Student: The target is a bacterial glycolipid-binding domain-containing protein.

Its sequence is: MVATALWRRLDTPGHDACRLEQCGSGWRIEGTAVFRRKEGPASIAYRVECGADWKTVRGDVRGFLGSRPIEYLIVRQGTEWTLNGEVVHGLDHLVDLDLGFTPATNLQQLRRVPIAQGCAAHIAVAWLDAETGELTELDQRYARRGETTFWYEAPSARYEGLLELAPDGFIQHYPTLWKAEQ

The starting minibinder is: SISNEEYIRQLREIAEAVIAAIEEEYGGFDFDEEQLDDEMEIIEDENREFEERQAGKGNTPEARQAKANFLQQALEMVVAFLRQVLRRAEAQ

Folding the sequences together gives this model.
């Protein structure tokens, strides 16, 4: 185990606990999100494995959304992405899995793409919507403003804000969405 | 001229007024004031660091530009925050 995080959701009652571990030469995050939804509570266990270069190898997302069970096995092999064994076209330029229901996966992106203070990077990711089971491209921009702060933009999600990271690289504050617990 | 601290205080007052208007418009929406406190704390911390970097510098064109840039970033943060609050109120 290398690091842990516990988040409270700010838009609905909910919590998410996650840990980062080194596995061989690679890395794995593993966690569980529980939160209230209008259509019934969610309980989602997730795991994202990366190589030594922080590029995604595999994602495993399972649990339930209200009365509906979900299970998404995401595999990246070479440049090809599959979701539950079926190829998802159009993602061959992407190397990061992003899970929309948790702030856990930003760590892997920023470990892969170091950004110096005062600099910015565009990081497009393979974004999983747990509600629909779709894996699509999400364009993002991170601009590092301080030692722990990044101006973050995701225009297609109509979101921007100043992210704050904890020293281990997990999210400390994600304005209006998540905050780390003490 | 206005101090950074006074500008930031005015940003908070404006944010509080906008949030109150959103709560009046969207009944049943219950804003958690801790979220504004958290946002403003980050801005205040960044201002402290900015003021430390600017300590001992005079009123040069470069110093004035650095101050303008910082205050513009603070305003940008507050506007982005308020947009998300409104979006959440509209979606309920």
């Amino acid at each position: 185990m290398v690091a842990t995080a516990l988040w409270r959701r700010l838009d609905t009652p909910g919590h998410d606990a996650c840990r980062l571990e080194q596995c061989g030469s690679g890395w794995r995050i593993e966690g569980t999100a529980v939160f209230r939804r209008k259509e019934g509570p969610a309980s989602i266990a997730y795991r994202v494995e990366c190589g030594a270069d922080w590029k995604t190898v595999r994602g495993d997302v399972r649990g339930f959304l209200g009365s509906r069970p979900i299970e998404y096995l995401i595999v990246r092999q070479g440049t090809e992405w599959t979701l539950n064994g079926e190829v998802v076209h159009g993602l061959d330029h992407l190397v990061d899995l992003d899970l929309g229901f948790t702030p856990a996966t930003n760590l892997q992106q920023l470990r892969r793409v170091p950004i110096a203070q005062g600099c910015a990077a565009h990081i497009a990711v393979a974004w999983l919507d747990a509600e629909t089971g779709e894996l699509t491209e999400l364009d993002q921009r991170y601009a590092r403003r301080g030692e722990t702060t990044f101006w973050y933009e995701a225009p297609s999600a109509r979101y921007e804000g100043l992210l704050e990271l904890a020293p281990d690289g997990f999210i400390q504050h994600y304005p209006t969405l998540w905050k780390a617990e003490q | 001229s206005i101090s950074n601290e006074e500008y930031i205080r005015q940003l908070r007052e404006i944010a509080e007024a906008v949030i109150a208007a959103i709560e009046e418009e969207y009944g049943g929406f219950d804003f958690d004031e801790e979220q504004l406190d958290d946002e403003m704390e980050i801005i205040e911390d960044e201002n402290r660091e900015f003021e430390e970097r600017q300590a001992g510098k005079g009123n040069t064109p470069e110093a004035r530009q650095a101050k303008a840039n910082f205050l513009q970033q603070a305003l940008e943060m507050v506007v982005a925050f308020l947009r998300q609050v409104l979006r959440r109120a509209e979606a309920q």

Tutor: All structures and binding outcomes here are computed, and none has been measured.

Student: In terms of predicted binding, is the binder's F81N+R88A variant an improvement or a regression over the start?

Tutor: A large regression. In the starting binder, F81 on helix 3 rests against target T176, while R88 lies against target D11 and hydrogen-bonds to the backbone of L10 and T176. The variant cannot be placed reliably on the target, so its contacts are unknown. Smaller side chains may lose their hold on these target loops, but neither mutation can be blamed alone. The start remains the running best.

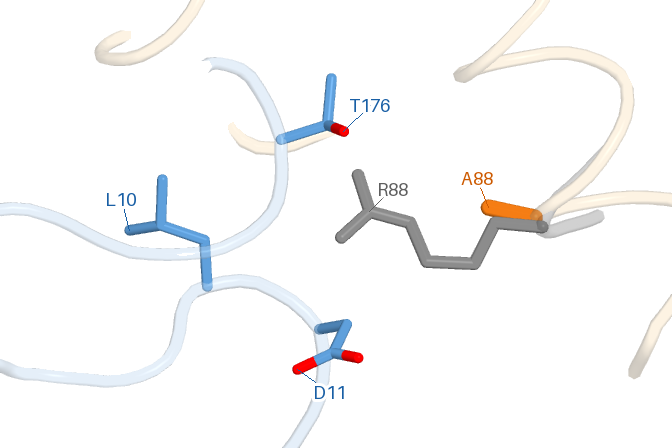
R88A is shown near target L10, D11 and T176, with the old side chain gray, the new one orange and target residues blue. Dashes in these pictures mark polar contacts in a single prediction; the text follows the consensus of the predictions, so the two can differ.

Student: Would you classify Q84F as affinity-enhancing, affinity-reducing or neutral?

Tutor: Affinity-reducing, by prediction. Binder Q84, on helix 3, hydrogen-bonds to the backbone of target R158 and sits against Y159 and T176. With phenylalanine, no dependable binding arrangement emerges. Its rigid ring may be too bulky for this spot.

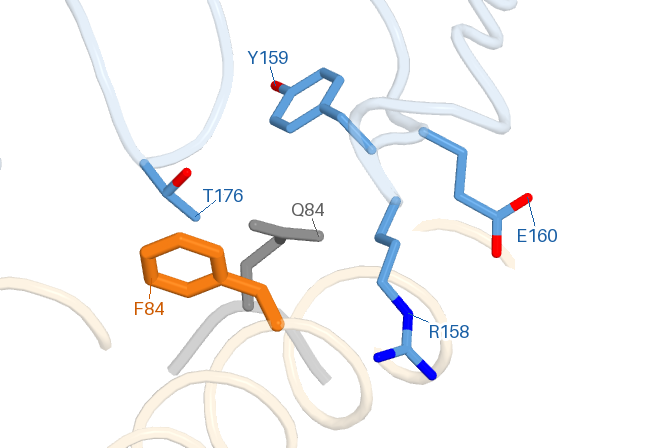
Q84F is shown with target R158, Y159, E160 and T176.

Student: Does Q73R+E76L sacrifice binding strength?

Tutor: Yes, predicted strength falls sharply. On binder helix 3, Q73 leans on target R145 and E76 forms a salt bridge with it. The variant's position is uncertain, but removing a negative charge and adding a positive one beside that arginine plausibly turns attraction into repulsion.

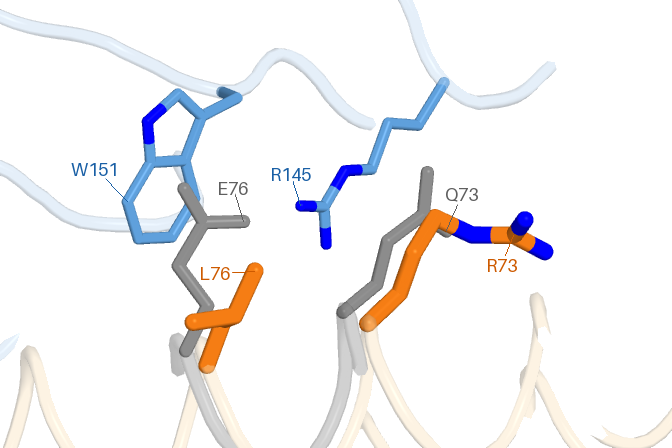
Q73R+E76L is shown with target R145 and W151.

Student: Does Q35Y+Q73E show enhanced affinity over the running best?

Tutor: No, predicted affinity is diminished. Binder Q35, on helix 2, touches target L10 and hydrogen-bonds to its backbone, while binder Q73 meets target R145. Tyrosine may fit poorly where the slimmer glutamine sat, but there is no trustworthy model of this complex, and the two effects cannot be separated.

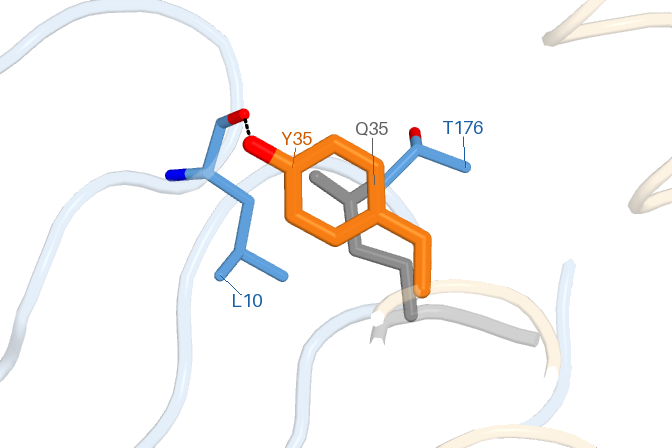
Q35Y is shown with target L10 and T176.

Student: Does Q35E+R88L hurt binding?

Tutor: Yes, it is predicted to hurt badly. Binder Q35 and R88 both hydrogen-bond to the target backbone at L10, and R88 also does so at T176. Neither a glutamate nor a leucine side chain can donate such bonds, and glutamate may also be repelled by target D11. With no reliable placement for the variant, the cause stays open.

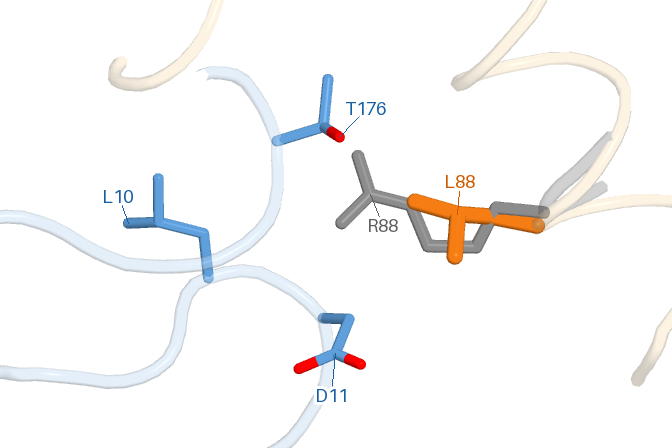
R88L is shown with target L10, D11 and T176.

Student: How would you describe the impact of E46L on binding?

Tutor: Strongly positive, the predictions say. Binder E46, on helix 2, hydrogen-bonds to target T149. Leucine gives that up and only grazes target L162, which hardly explains so large a gain. Perhaps it helps to remove a charge that is costly to shield from water beside a nonpolar residue. E46L is carried into the running best.

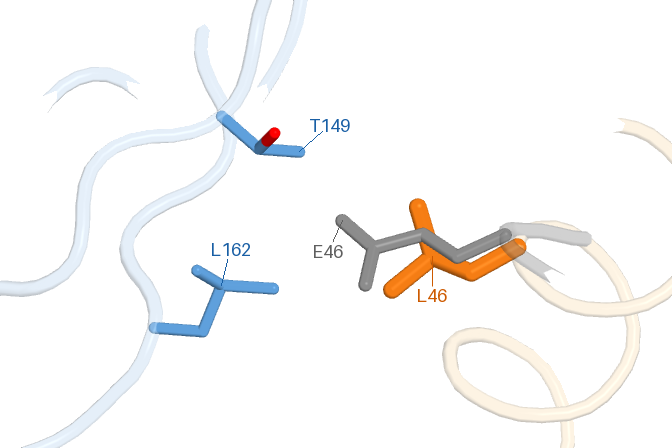
E46L is shown with target T149 and L162.

Student: Is M77A+R88L an improvement or a regression over that running best?

Tutor: A large predicted improvement, and both mutations are kept. On binder helix 3, A77 touches target L162 as methionine did. Binder L88 gives up arginine's backbone hydrogen bonds and rests against target D11 and T176. Elsewhere, binder I42 gains contact with target L162 and E164, and binder L46 with target R145, while binder Q35 loses its bond to target L10. The smaller alanine may let helix 2 settle closer.

R88L also appears in the unfavorable pairing with Q35E, but both its partner and the background differ here, so neither step isolates its effect.

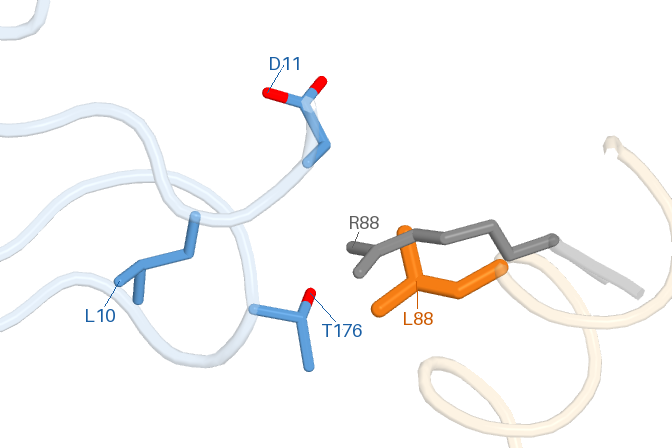
R88L is shown beside target L10, D11 and T176.

Student: Is E33M+D45K affinity-enhancing, affinity-reducing or neutral?

Tutor: Affinity-enhancing, as computed. Binder D45, on helix 2, sits near the like-charged target E164. Lysine turns that into a salt bridge and adds a hydrogen bond to target T148. Binder position 33 has no lasting target contact before or after, so the charge reversal is the likelier cause, though it is not tested alone. The gain comes despite binder E34 losing its salt bridge to target R8 and binder L88 easing off target T176. Both mutations join the running best.

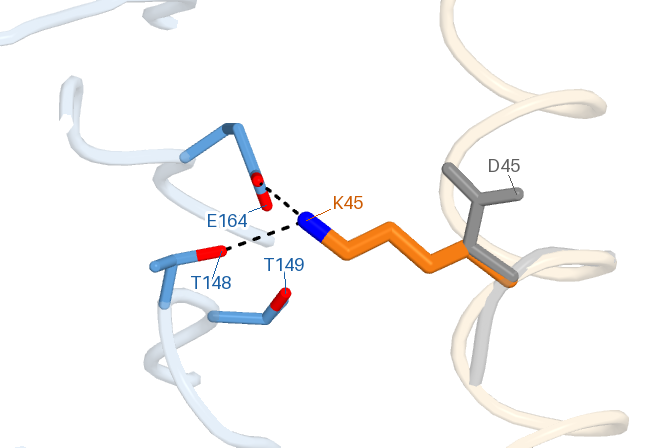
D45K is shown with target T148, T149 and E164.

Student: Does Q73E+A80Y sacrifice binding strength?

Tutor: No, predicted strength is preserved. Binder E73 keeps glutamine's contact with target R145 and adds a salt bridge to it. Binder Y80, on helix 3, lies against target W151 and E160, just as alanine did. Meanwhile, binder E34 loses its salt bridge to target K179, which may offset any gain. The running best is unchanged.

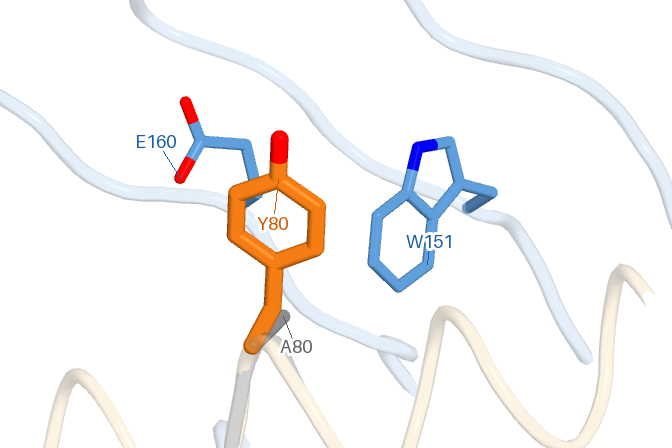
A80Y is shown with target W151 and E160.

Student: Does I42V+Q84N show enhanced affinity over the running best?

Tutor: No, predicted affinity is comparable. Binder I42, on helix 2, touches target L162, E164 and H173, and the shorter valine loses H173. Binder N84 stays against target Y159 and T176, with its backbone hydrogen bond going to target E160 instead of R158. Binder L88 also settles back onto target T176. These small trades seem to balance, and neither mutation is kept.

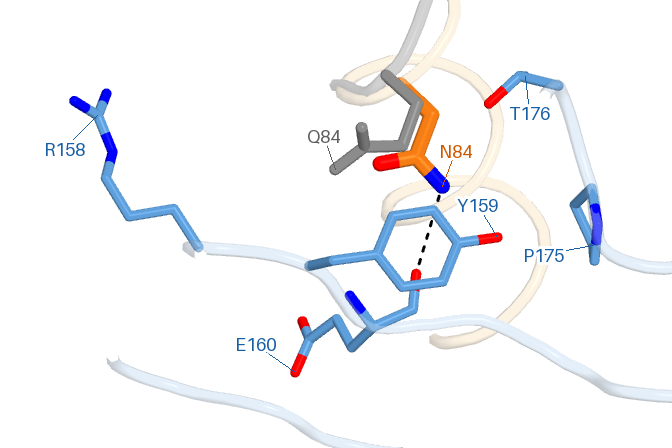
Q84N is shown with target R158, Y159, E160, P175 and T176.

Student: Does I42H+Q73D hurt binding?

Tutor: Yes, it hurts modelled binding. Binder H42 still touches target E164 and H173 and adds a hydrogen bond to the latter, but it loses isoleucine's contact with target L162. Binder D73 stays on target R145 and gains a salt bridge. My inference is that nonpolar cover for L162 matters more than these new polar links, though the pair does not prove it.

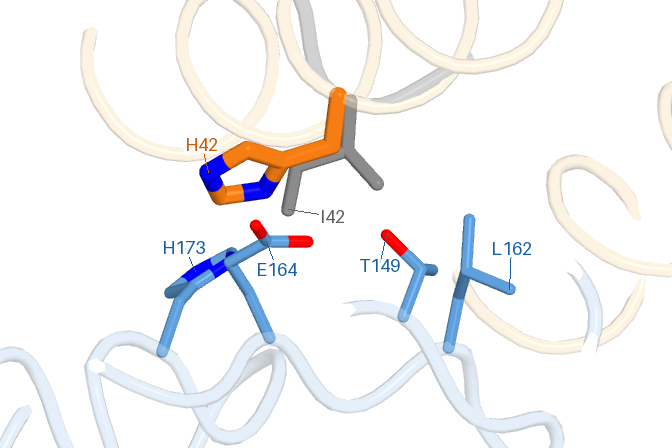
I42H is shown with target T149, L162, E164 and H173.

Student: How would you describe the impact of L46H+R53E?

Tutor: Negative, going by the prediction. In the running best, L46 nestles against target R145, T149 and L162. Histidine keeps only R145, adding a hydrogen bond to its backbone. Binder R53 just brushes target Q117 and R145, and E53 has no persistent contact. Binder E49 also loses its bond to the backbone of target E147, while binder Q35 regains its bond to target L10. Again, a polar ring seems a poor substitute for a nonpolar side chain beside L162, although R53E may contribute.

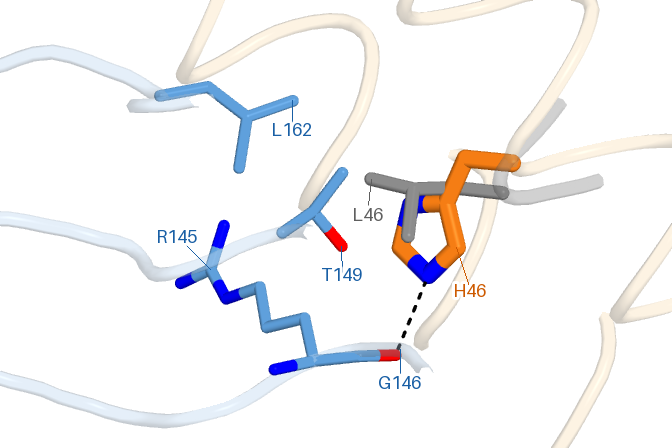
L46H is shown with target R145, G146, T149 and L162.

Student: Is E76D an improvement or a regression?

Tutor: Neither; it is predicted to perform on par. Binder E76 forms a salt bridge with target R145 in the starting design, but in the running best it only skims R145 and W151. The shorter aspartate keeps the charge and a faint touch on W151, so there is apparently little to lose. E76 stays.

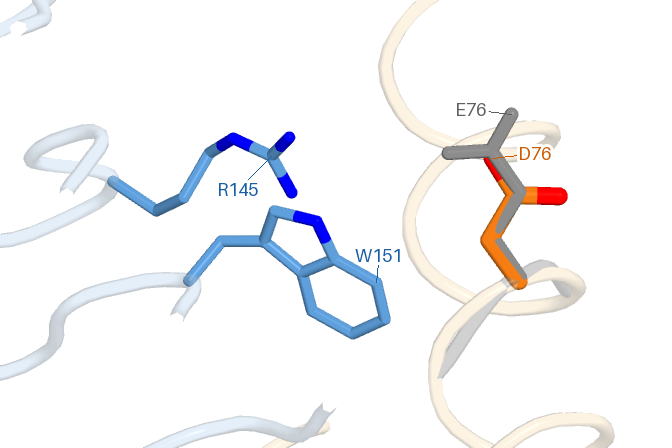
E76D is shown with target R145 and W151.

Student: How would you classify L46Y+Q84T: affinity-enhancing, affinity-reducing or neutral?

Tutor: Strongly affinity-reducing, by prediction. Binder Y46 holds on to target R145 but loses T149 and L162. Binder T84 keeps target T176 but loses Y159 and the backbone bond to R158. Binder Q35 regains its bond to target L10, evidently without making up the difference. Tyrosine may be too large and threonine too short, thinning the packing of both helices at once.

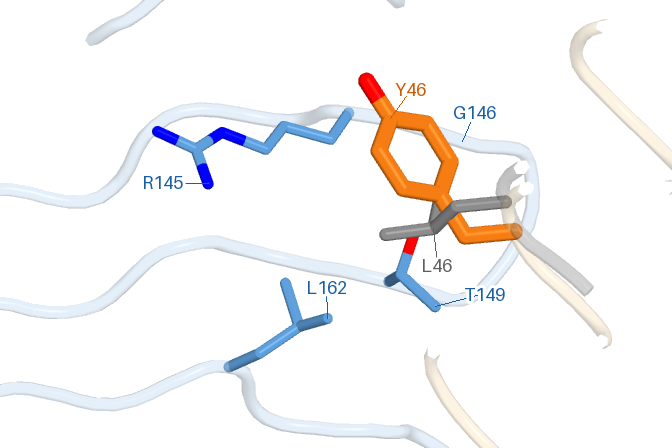
L46Y is shown with target R145, G146, T149 and L162.

Student: Does E34D+L88Q sacrifice binding strength?

Tutor: No, computed strength is preserved. Shortening binder E34, on helix 2, removes its salt bridge to target K179. Binder L88 makes only glancing contact with target D11 and T176, whereas glutamine rests on D11 and hydrogen-bonds to the backbone of T176. The loss and gain may cancel, or both may be minor. The running best stands.

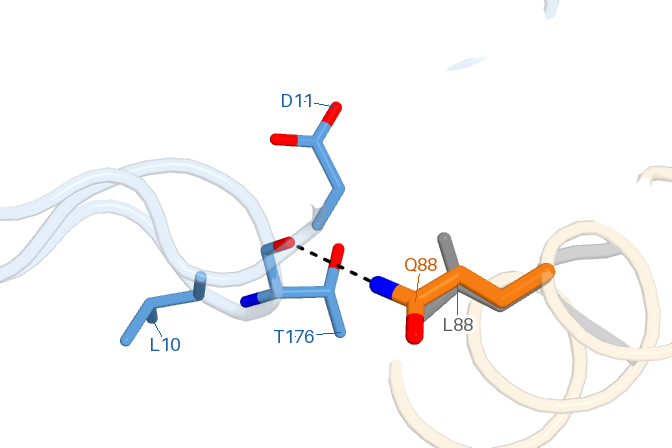
L88Q is shown with target L10, D11 and T176.

Student: Does Q84I show enhanced affinity over the running best?

Tutor: No, expected affinity is comparable, so Q84 stays. Isoleucine cannot make glutamine's hydrogen bond to the backbone of target R158, but it still lies against target Y159 and T176. This suggests that the bond is dispensable as long as the side chain fits against those residues.

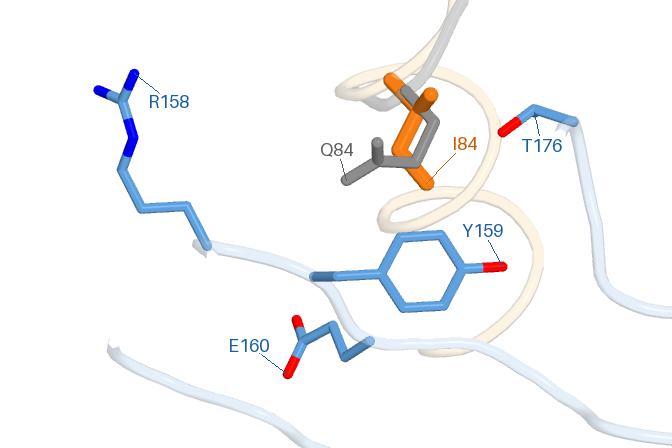
Q84I is shown with target R158, Y159, E160 and T176.

Student: Which design is best overall?

Tutor: The one carrying E33M+D45K+E46L+M77A+R88L. It is predicted to bind far better than the start, and its interface is modelled with confidence.

Its sequence is: SISNEEYIRQLREIAEAVIAAIEEEYGGFDFDMEQLDDEMEIIEKLNREFEERQAGKGNTPEARQAKANFLQQALEAVVAFLRQVLRLAEAQ

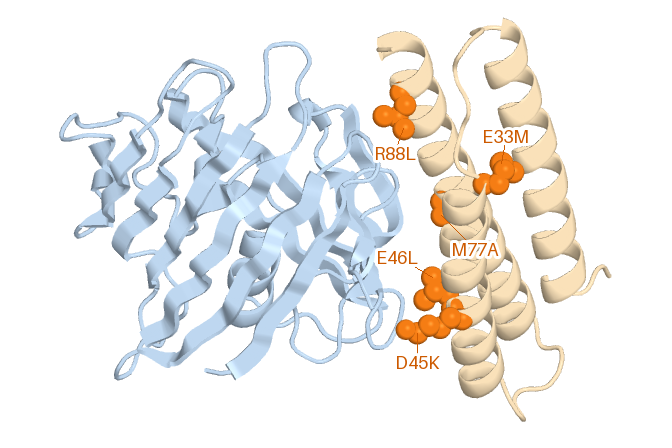
The whole final complex is shown with the target pale blue, the binder pale orange and side chains that differ from the start as orange spheres.

Student: What does this target want from a binder?

Tutor: The predictions favor compact nonpolar side chains around target L162, supplied by binder I42 and L46 on helix 2 and A77 on helix 3. They also favor a positive residue at binder position 45, facing target E164. At binder position 84, they accept glutamine, asparagine or isoleucine, all of which reach target Y159 and T176.

Around these, the favored design pairs binder E34 and D38 with target K179, and binder R83 with target E160. Binder F81 rests on target T176, and binder R87 bonds to the target backbone at A157 and R158. None of these is tested alone. Binder positions 34, 76, 80 and 88 appear to allow some variation.

The predictions disfavor phenylalanine at binder position 84, at least in the starting design. With the caution that paired mutations require, they also argue against histidine at 42, histidine or tyrosine at 46, and a more positive binder surface facing target R145. Designs that gain a hydrogen bond or salt bridge while giving up contact with target L162 are predicted to bind less well.